# Edits to a minibinder against a bacterial DUF995 domain-containing protein

Target, a bacterial DUF995 domain-containing protein: MPQRLPSSPTRHLARLTAAGAVFCALAATAKEVPLTGPQIRAAISGKYVTDEHHWGHKYFADGRVERLENGRQRSARWSVKGNQLCLLQPEISKDEPICYQVLRDGQKLQYKDDAQFVVYRGLVRPMPKREP

Starting binder: MNLNLIITIEDIEELIKLYMKAAESPDIKDEYRKEFIKMVEEIYEALKEKHRKSELTLKELMEIMQEKADEYGLPTTHLSLAFKKFLKYLEKKQ

Predicted complex (target, then binder):
Amino acid sequence: MPQRLPSSPTRHLARLTAAGAVFCALAATAKEVPLTGPQIRAAISGKYVTDEHHWGHKYFADGRVERLENGRQRSARWSVKGNQLCLLQPEISKDEPICYQVLRDGQKLQYKDDAQFVVYRGLVRPMPKREP
Amino acid sequence: MNLNLIITIEDIEELIKLYMKAAESPDIKDEYRKEFIKMVEEIYEALKEKHRKSELTLKELMEIMQEKADEYGLPTTHLSLAFKKFLKYLEKKQ
């Protein structure tokens, strides 16, 4: 239990320093961080985001998205608005984009809607080569 | 939105109706639709069970939805859209 540490004047000071270092290391390995707009662009432009089971999005630098989702191959457009990723998916919402907060933990991304639901969970991968 | 709002059995039925309508979308291929419907059915049973045991709040409803969505790993865009309609339904009742 990191919160229960042995007590002594010298060990008390050293314990706080050591506990701080341990917490920093654990935080670096465990926590999702919300991305800013520029960080979103850097994370996904030219990349493939996928859960490797149900969906995959190829994000092109020119704002195109090629999606494999719900068993279907579909097109979309992406843009960054403020600190949100906005996806225009015509078959889902016609000409209205849906915008998400993006959280990152290493190669993992989560897209959260305005009700705080995680709508997509995926991994960032290199863009796959074209397949016939 | 009022996270402490008490959810009735009628409210649960409306949510599930909206989710099942979303599951009929032609952009969901049949094999994925079956998995989607199974997820919605499990959400329904979990919400009914929580409601039976105690008062069900909007916050708890949302937590149950997220837990089931996480178990299935499906993207939930159609549920996200249906949930917005559900919130409007709740607003009109108040």
């Amino acid at each position: 239990m990191p919160q229960r540490l042995p007590s002594s004047p010298t060990r008390h000071l050293a314990r706080l320093t050591a506990a701080g270092a341990v917490f920093c290391a654990l935080a670096a390995t465990a926590k999702e961080v919300p991305l800013t707009g520029p960080q979103i662009r850097a994370a996904i432009s030219g990349k493939y985001v996928t859960d490797e089971h149900h969906w995959g999005h190829k994000y092109f630098a020119d704002g195109r998205v090629e999606r494999l989702e719900n068993g279907r191959q579909r097109s979309a457009r992406w843009s960054v608005k403020g600190n949100q990723l906005c996806l225009l998916q015509p078959e889902i919402s016609k000409d209205e984009p849906i915008c998400y907060q993006v959280l990152r933990d290493g190669q993992k991304l989560q897209y959260k809607d305005d009700a705080q639901f995680v709508v997509y969970r995926g991994l960032v991968r290199p863009m796959p080569k074209r397949e016939p | 939105m009022n996270l402490n709002l008490i959810i009735t059995i009628e409210d649960i039925e409306e949510l599930i109706k909206l989710y099942m309508k979303a599951a009929e979308s032609p952009d969901i291929k049949d094999e994925y639709r079956k998995e989607f419907i199974k997820m919605v059915e499990e959400i329904y049973e979990a919400l009914k069970e929580k409601h039976r045991k105690s008062e069900l709040t909007l916050k708890e409803l949302m937590e149950i939805m997220q837990e089931k969505a996480d178990e299935y790993g499906l993207p939930t865009t159609h549920l996200s859209l249906a949930f917005k309609k559900f919130l409007k339904y709740l607003e009109k009742k108040q």

All structures, and every gain, loss or unchanged result described here, were computed rather than measured.

## The target's N70 loop and its surroundings

The first step, K29→G/Y72→W, was predicted to leave binding about the same and was not kept. Binder G29 retained the backbone hydrogen bond to target N70 but lost the lysine's contacts with target G71 and R72. Binder W72, like the tyrosine, only grazed target H54, so the larger ring apparently added little.

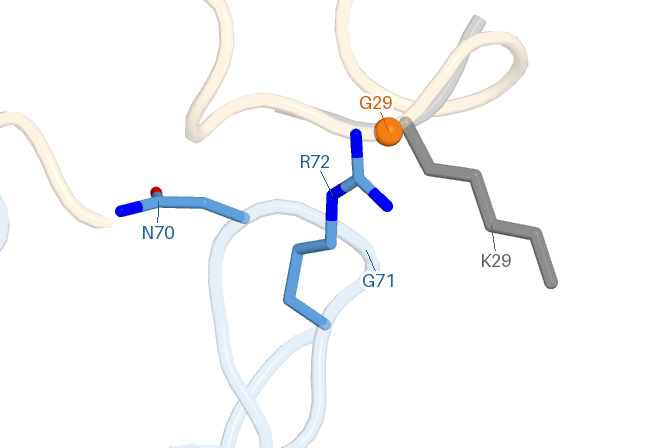
K29→G beside target N70, G71 and R72, with the old side chain in gray, the new one in orange and target residues in blue. Each close-up shows one of several predicted models, with close polar atoms joined by dashes; the text counts only contacts that most of the models share.

D27→Q/Y72→E, also made on the starting design, was predicted to diminish binding. Binder Q27 removed a negative charge near target E91 and hydrogen-bonded to target R74, while binder E72 remained marginal to the interface. These seemingly favorable contacts did not explain the decline.

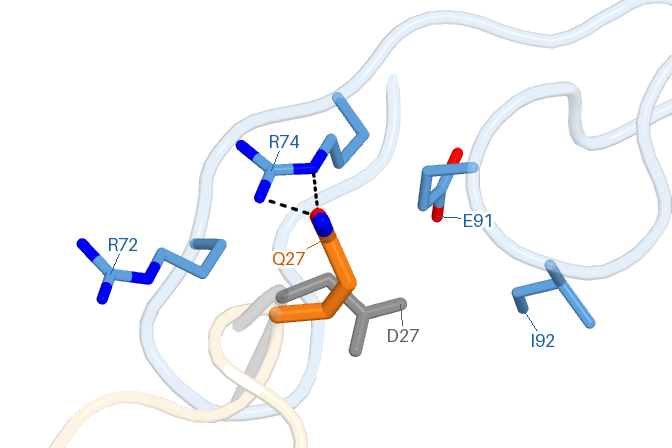
D27→Q with target R72, R74, E91 and I92.

A boost in binding was predicted for K29→A/Y32→H, which became the running best. Binder A29 still held target N70 and G71 but no longer reached target R72, and binder H32 gave up the tyrosine's contact with target H54. Removing a lysine from beside an arginine may have eased repulsion, with alanine preserving a contact that glycine had lost, although neither edit was tested alone.

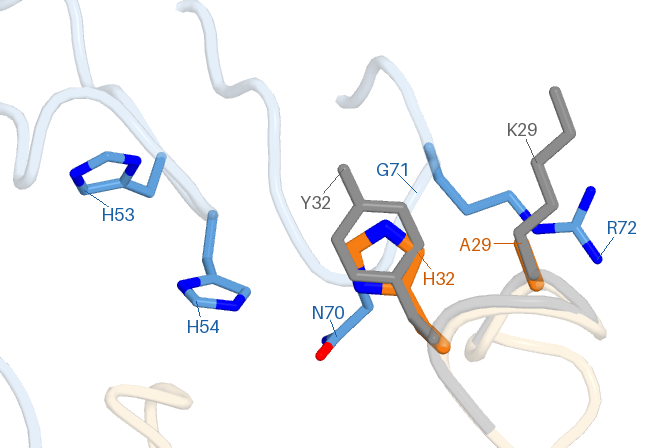
K29→A and Y32→H with target H53, H54, N70, G71 and R72.

On this new background, D27→R/H32→T/S80→K diminished predicted binding. Binder R27 left target E91 and made backbone hydrogen bonds to target R72 and R74. Binder T32 bonded to the backbone of target G71, and binder K80 formed salt bridges with target D113 and D114. However, the backbone hydrogen bonds from binder P26 and T76 to target R72 and V119, respectively, disappeared, which may have outweighed the additions.

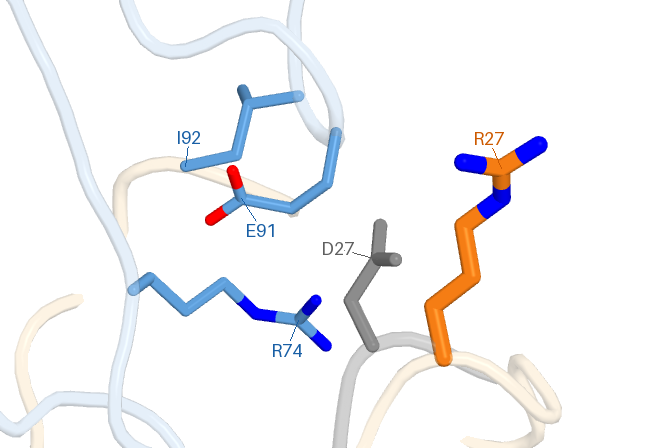
D27→R with target R74, E91 and I92.

L18→M/A29→D/F36→K had essentially no predicted effect and was set aside. Binder residue 18 made no lasting target contact in either form, and binder D29 reproduced the alanine's contacts with target N70 and G71. Binder K36 gained a hydrogen bond to target N70, perhaps worth little in competition with water.

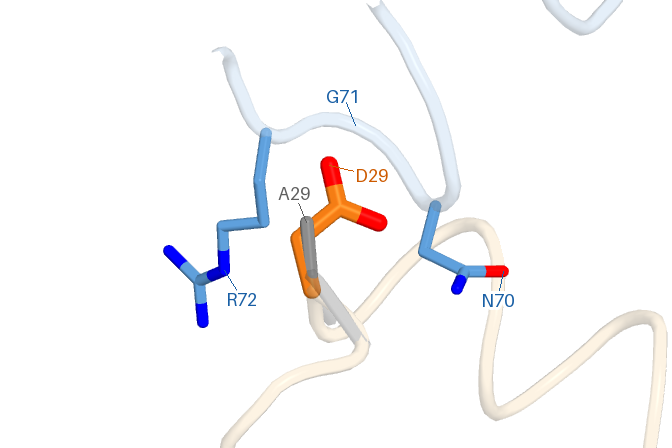
A29→D with target N70, G71 and R72.

## The surface around target W55, I92 and Y120

H32→Y/A69→E/T77→V was predicted to boost binding and was carried forward as the running best. The restored binder Y32 regained target H54, while binder E69 merely skimmed target F117, V118 and R121. Binder V77 lost the threonine's hydrogen bond to target Y120 but stayed against target I92, a nonpolar neighbor that plausibly suited a methyl group better than a hydroxyl. Nearby, binder P75 gained contacts with target H54 and the target's own E69, and the backbone of binder L74 bonded to target R121. No single edit could be credited.

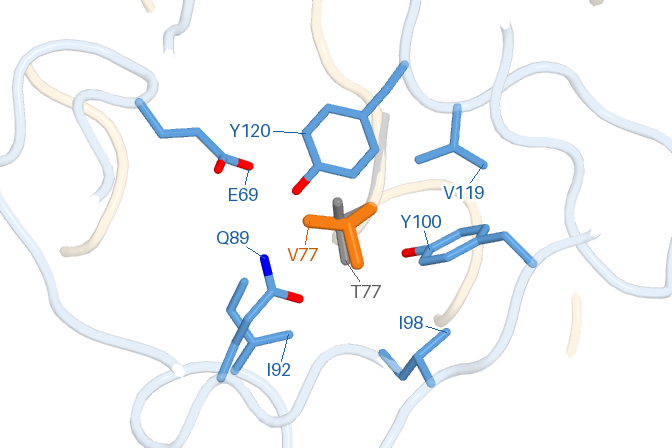
T77→V with target I92, I98, Y100, V119 and Y120.

Predicted binding held roughly level with Y32→A/E69→M/V77→P, so the running best stood. Binder A32 touched only target N70, binder M69 settled against target F117, and binder P77 reached target V119 and Y120 as well as I92. The added nonpolar contacts may have offset the lost ones, and proline appeared to be an acceptable compact substitute for valine.

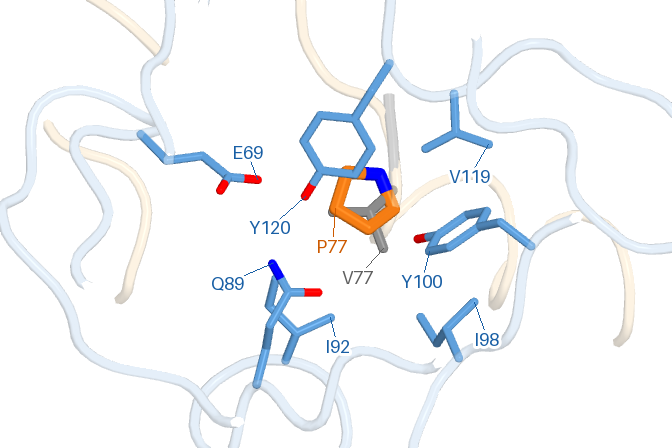
V77→P with target I92, I98, Y100, V119 and Y120.

Y32→E/P75→E/K84→N was predicted to diminish binding sharply. Binder E32 lost target G71, and binder N84 could not replace the lysine's salt bridge to target D114. Binder E75 exchanged contact with target H54 for a hydrogen bond to the target N70 backbone, but placed a carboxylate against target W55, Y120 and E69. A negative charge among aromatic rings and another acid was a likely cost, as was the broken salt bridge.

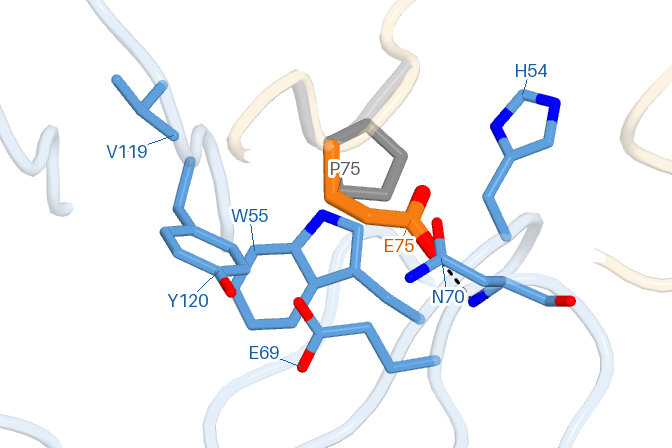
P75→E with target H54, W55, E69, N70 and Y120.

## The target segment from Q116 to R121

For Q66→W/E69→L/T76→V, the prediction was diminished binding. Binder Q66 had rested on target F117 and V118 and hydrogen-bonded to the latter's backbone, whereas tryptophan met only target Q116. Binder L69 and V76 both contacted target F117, but binder M62 lost it, and hydrogen bonds to target D113 and R121 also vanished. The extra nonpolar contact seemingly did not repay those losses.

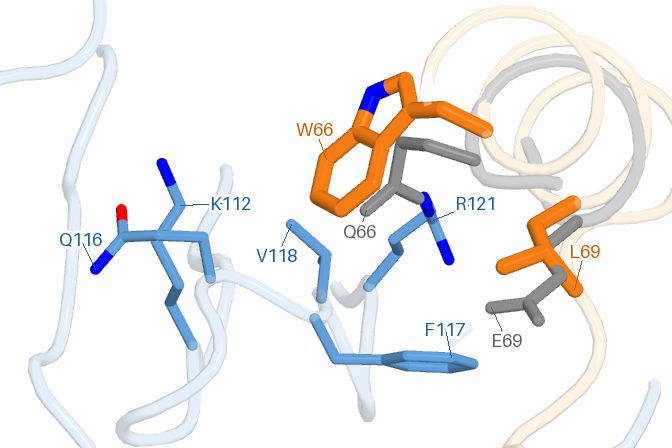
Q66→W and E69→L with target Q116, F117, V118 and R121.

A large drop in predicted binding followed P75→S/T76→N/V77→Y. Binder S75 made only glancing contacts where proline had nestled against target H54, W55, E69 and Y120. Binder N76 kept the backbone bond to target V119, and binder Y77, despite its bulk, still contacted only target I92, which binder H78 no longer reached. Losing the proline's fit was a plausible cause, possibly compounded by crowding from the tyrosine.

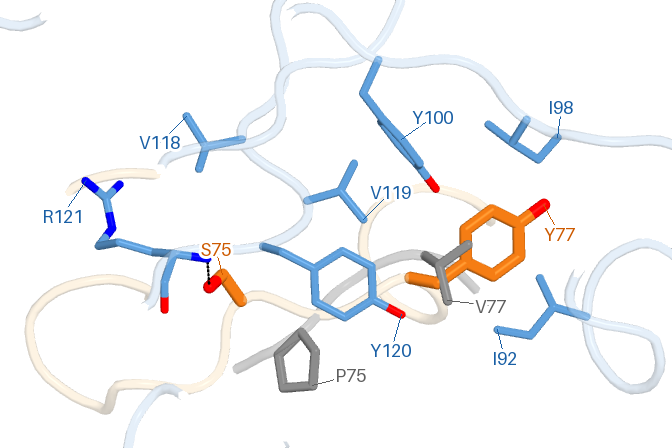
P75→S and V77→Y with target I92, V118, V119, Y120 and R121.

## Target H54, E69 and their neighbors

Y32→A/F36→Q was predicted to be roughly neutral and was not adopted. Binder A32 kept target N70 but lost target H54 and G71, and binder Q36 lacked the phenylalanine's contact with target N70. That both rings could go with so little effect suggested that neither was essential.

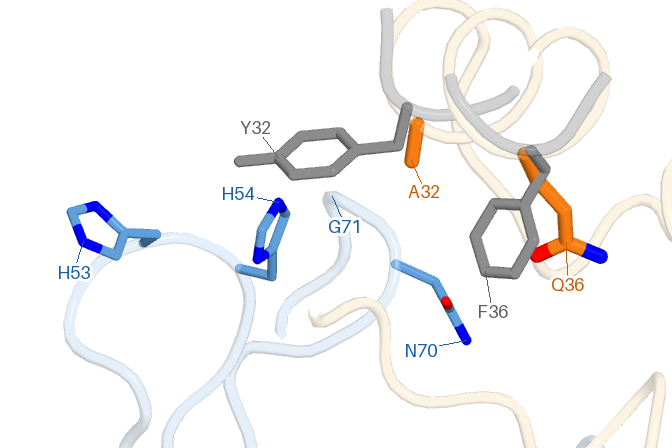
Y32→A and F36→Q with target H53, H54, N70 and G71.

With D27→Q/V77→H, binding was predicted to diminish greatly. In the running best, binder D27 formed a salt bridge with target R74, which neutral glutamine could not sustain. Binder H77 stayed on target I92 and hydrogen-bonded to target E69 and Y120, but binder H78 again lost target I92. As with tyrosine, a large polar ring may have fitted this site poorly.

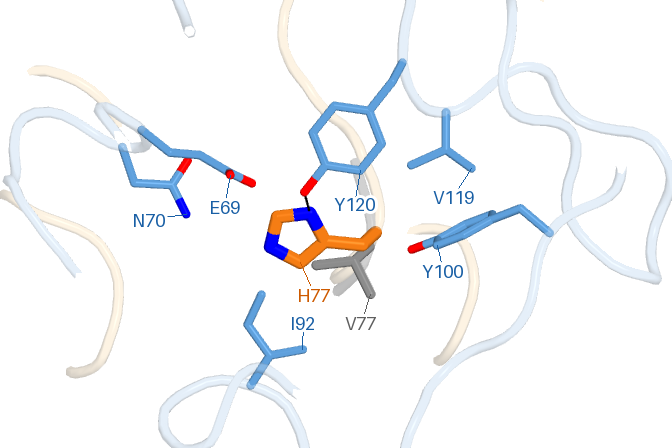
V77→H with target E69, I92, Y100 and Y120, the old binder overlaid on the new pose.

P26→T/P75→K was predicted to diminish binding. Binder T26 preserved the backbone hydrogen bond to target R72, pointing to the other edit as the likelier cause. Binder K75 abandoned target W55 and Y120 and brought its positive charge near target R121, while binder T76 lost its backbone bond to target V119. The rigid proline may have been holding that neighboring backbone in place.

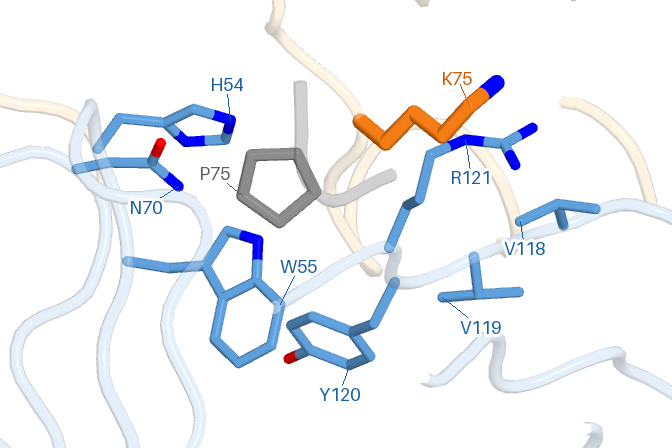
P75→K with target H54, W55, V119, Y120 and R121.

## The flanks at target F117 and N70

Little change in binding was predicted for G73→R/F83→M, and neither edit was retained. Binder R73 lay against target R121, which glycine had only brushed, but thereby paired two positive charges. Binder M83 kept target F117 and lost target A115. Elsewhere, nonpolar contacts were added and two hydrogen bonds disappeared, so gains and losses may have cancelled.

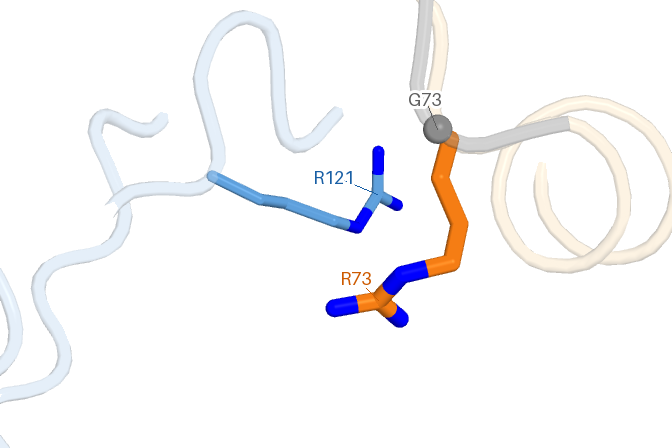
G73→R with target R121.

Y19→M/A29→K/E69→A diminished computed binding. Binder residue 19 had no stable target contact before or after, and binder A69, like the glutamate, hardly engaged the target. Binder K29 returned a positive charge to target R72, and binder Y32 and E35 both lost target H54. Renewed repulsion fitted the earlier gain on removing this lysine, though the other edits could have contributed.

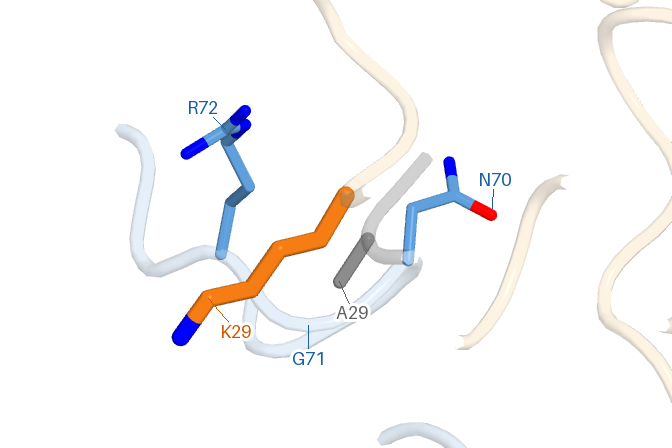
A29→K with target N70, G71 and R72.

Y32→L/M62→Y/K84→H was predicted to diminish binding steeply. Binder L32 reached only target N70, a reduction already tolerated with alanine. Binder Y62 kept the methionine's contact with target F117 and bonded to the backbone of target Q116 and F117, while binder Q66 lost its bond to target V118. Binder H84 replaced the salt bridge to target D114 with a hydrogen bond. The latter two edits were thus the likelier causes.

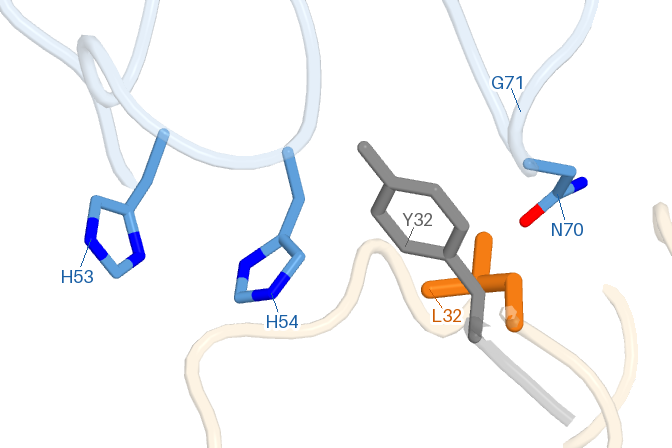
Y32→L with target H53, H54, N70 and G71.

## The interface as a whole

The overall best carried K29→A/A69→E/T77→V, with binder Y32 restored. It had a confidently modelled interface and was predicted to bind far better than the start.

Final binder: MNLNLIITIEDIEELIKLYMKAAESPDIADEYRKEFIKMVEEIYEALKEKHRKSELTLKELMEIMQEKEDEYGLPTVHLSLAFKKFLKYLEKKQ

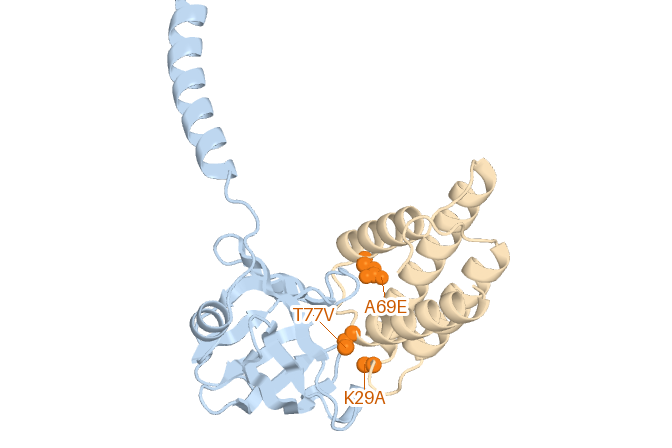
The final complex, with the target in pale blue, the binder in pale orange and side chains that differ from the start as orange spheres.

Because every step combined edits, preferences at single positions remained inferences. The predictions favored a compact, nonpolar center: binder P75 against target W55 and Y120, the backbone of binder residue 76 paired with target V119, and valine or proline at binder position 77 against target I92. Around it, they favored salt bridges from binder K84 to target D114 and from binder D27 to target R74, along with binder M62 and Q66 on target F117 and a short side chain at binder position 29. The rings at binder positions 32 and 36 appeared dispensable.

The predictions disfavored polar or charged replacements for binder P75, bulky rings at binder positions 62, 66 and 77, lysine beside target R72, and new side-chain contacts gained at the expense of the backbone bond to target V119.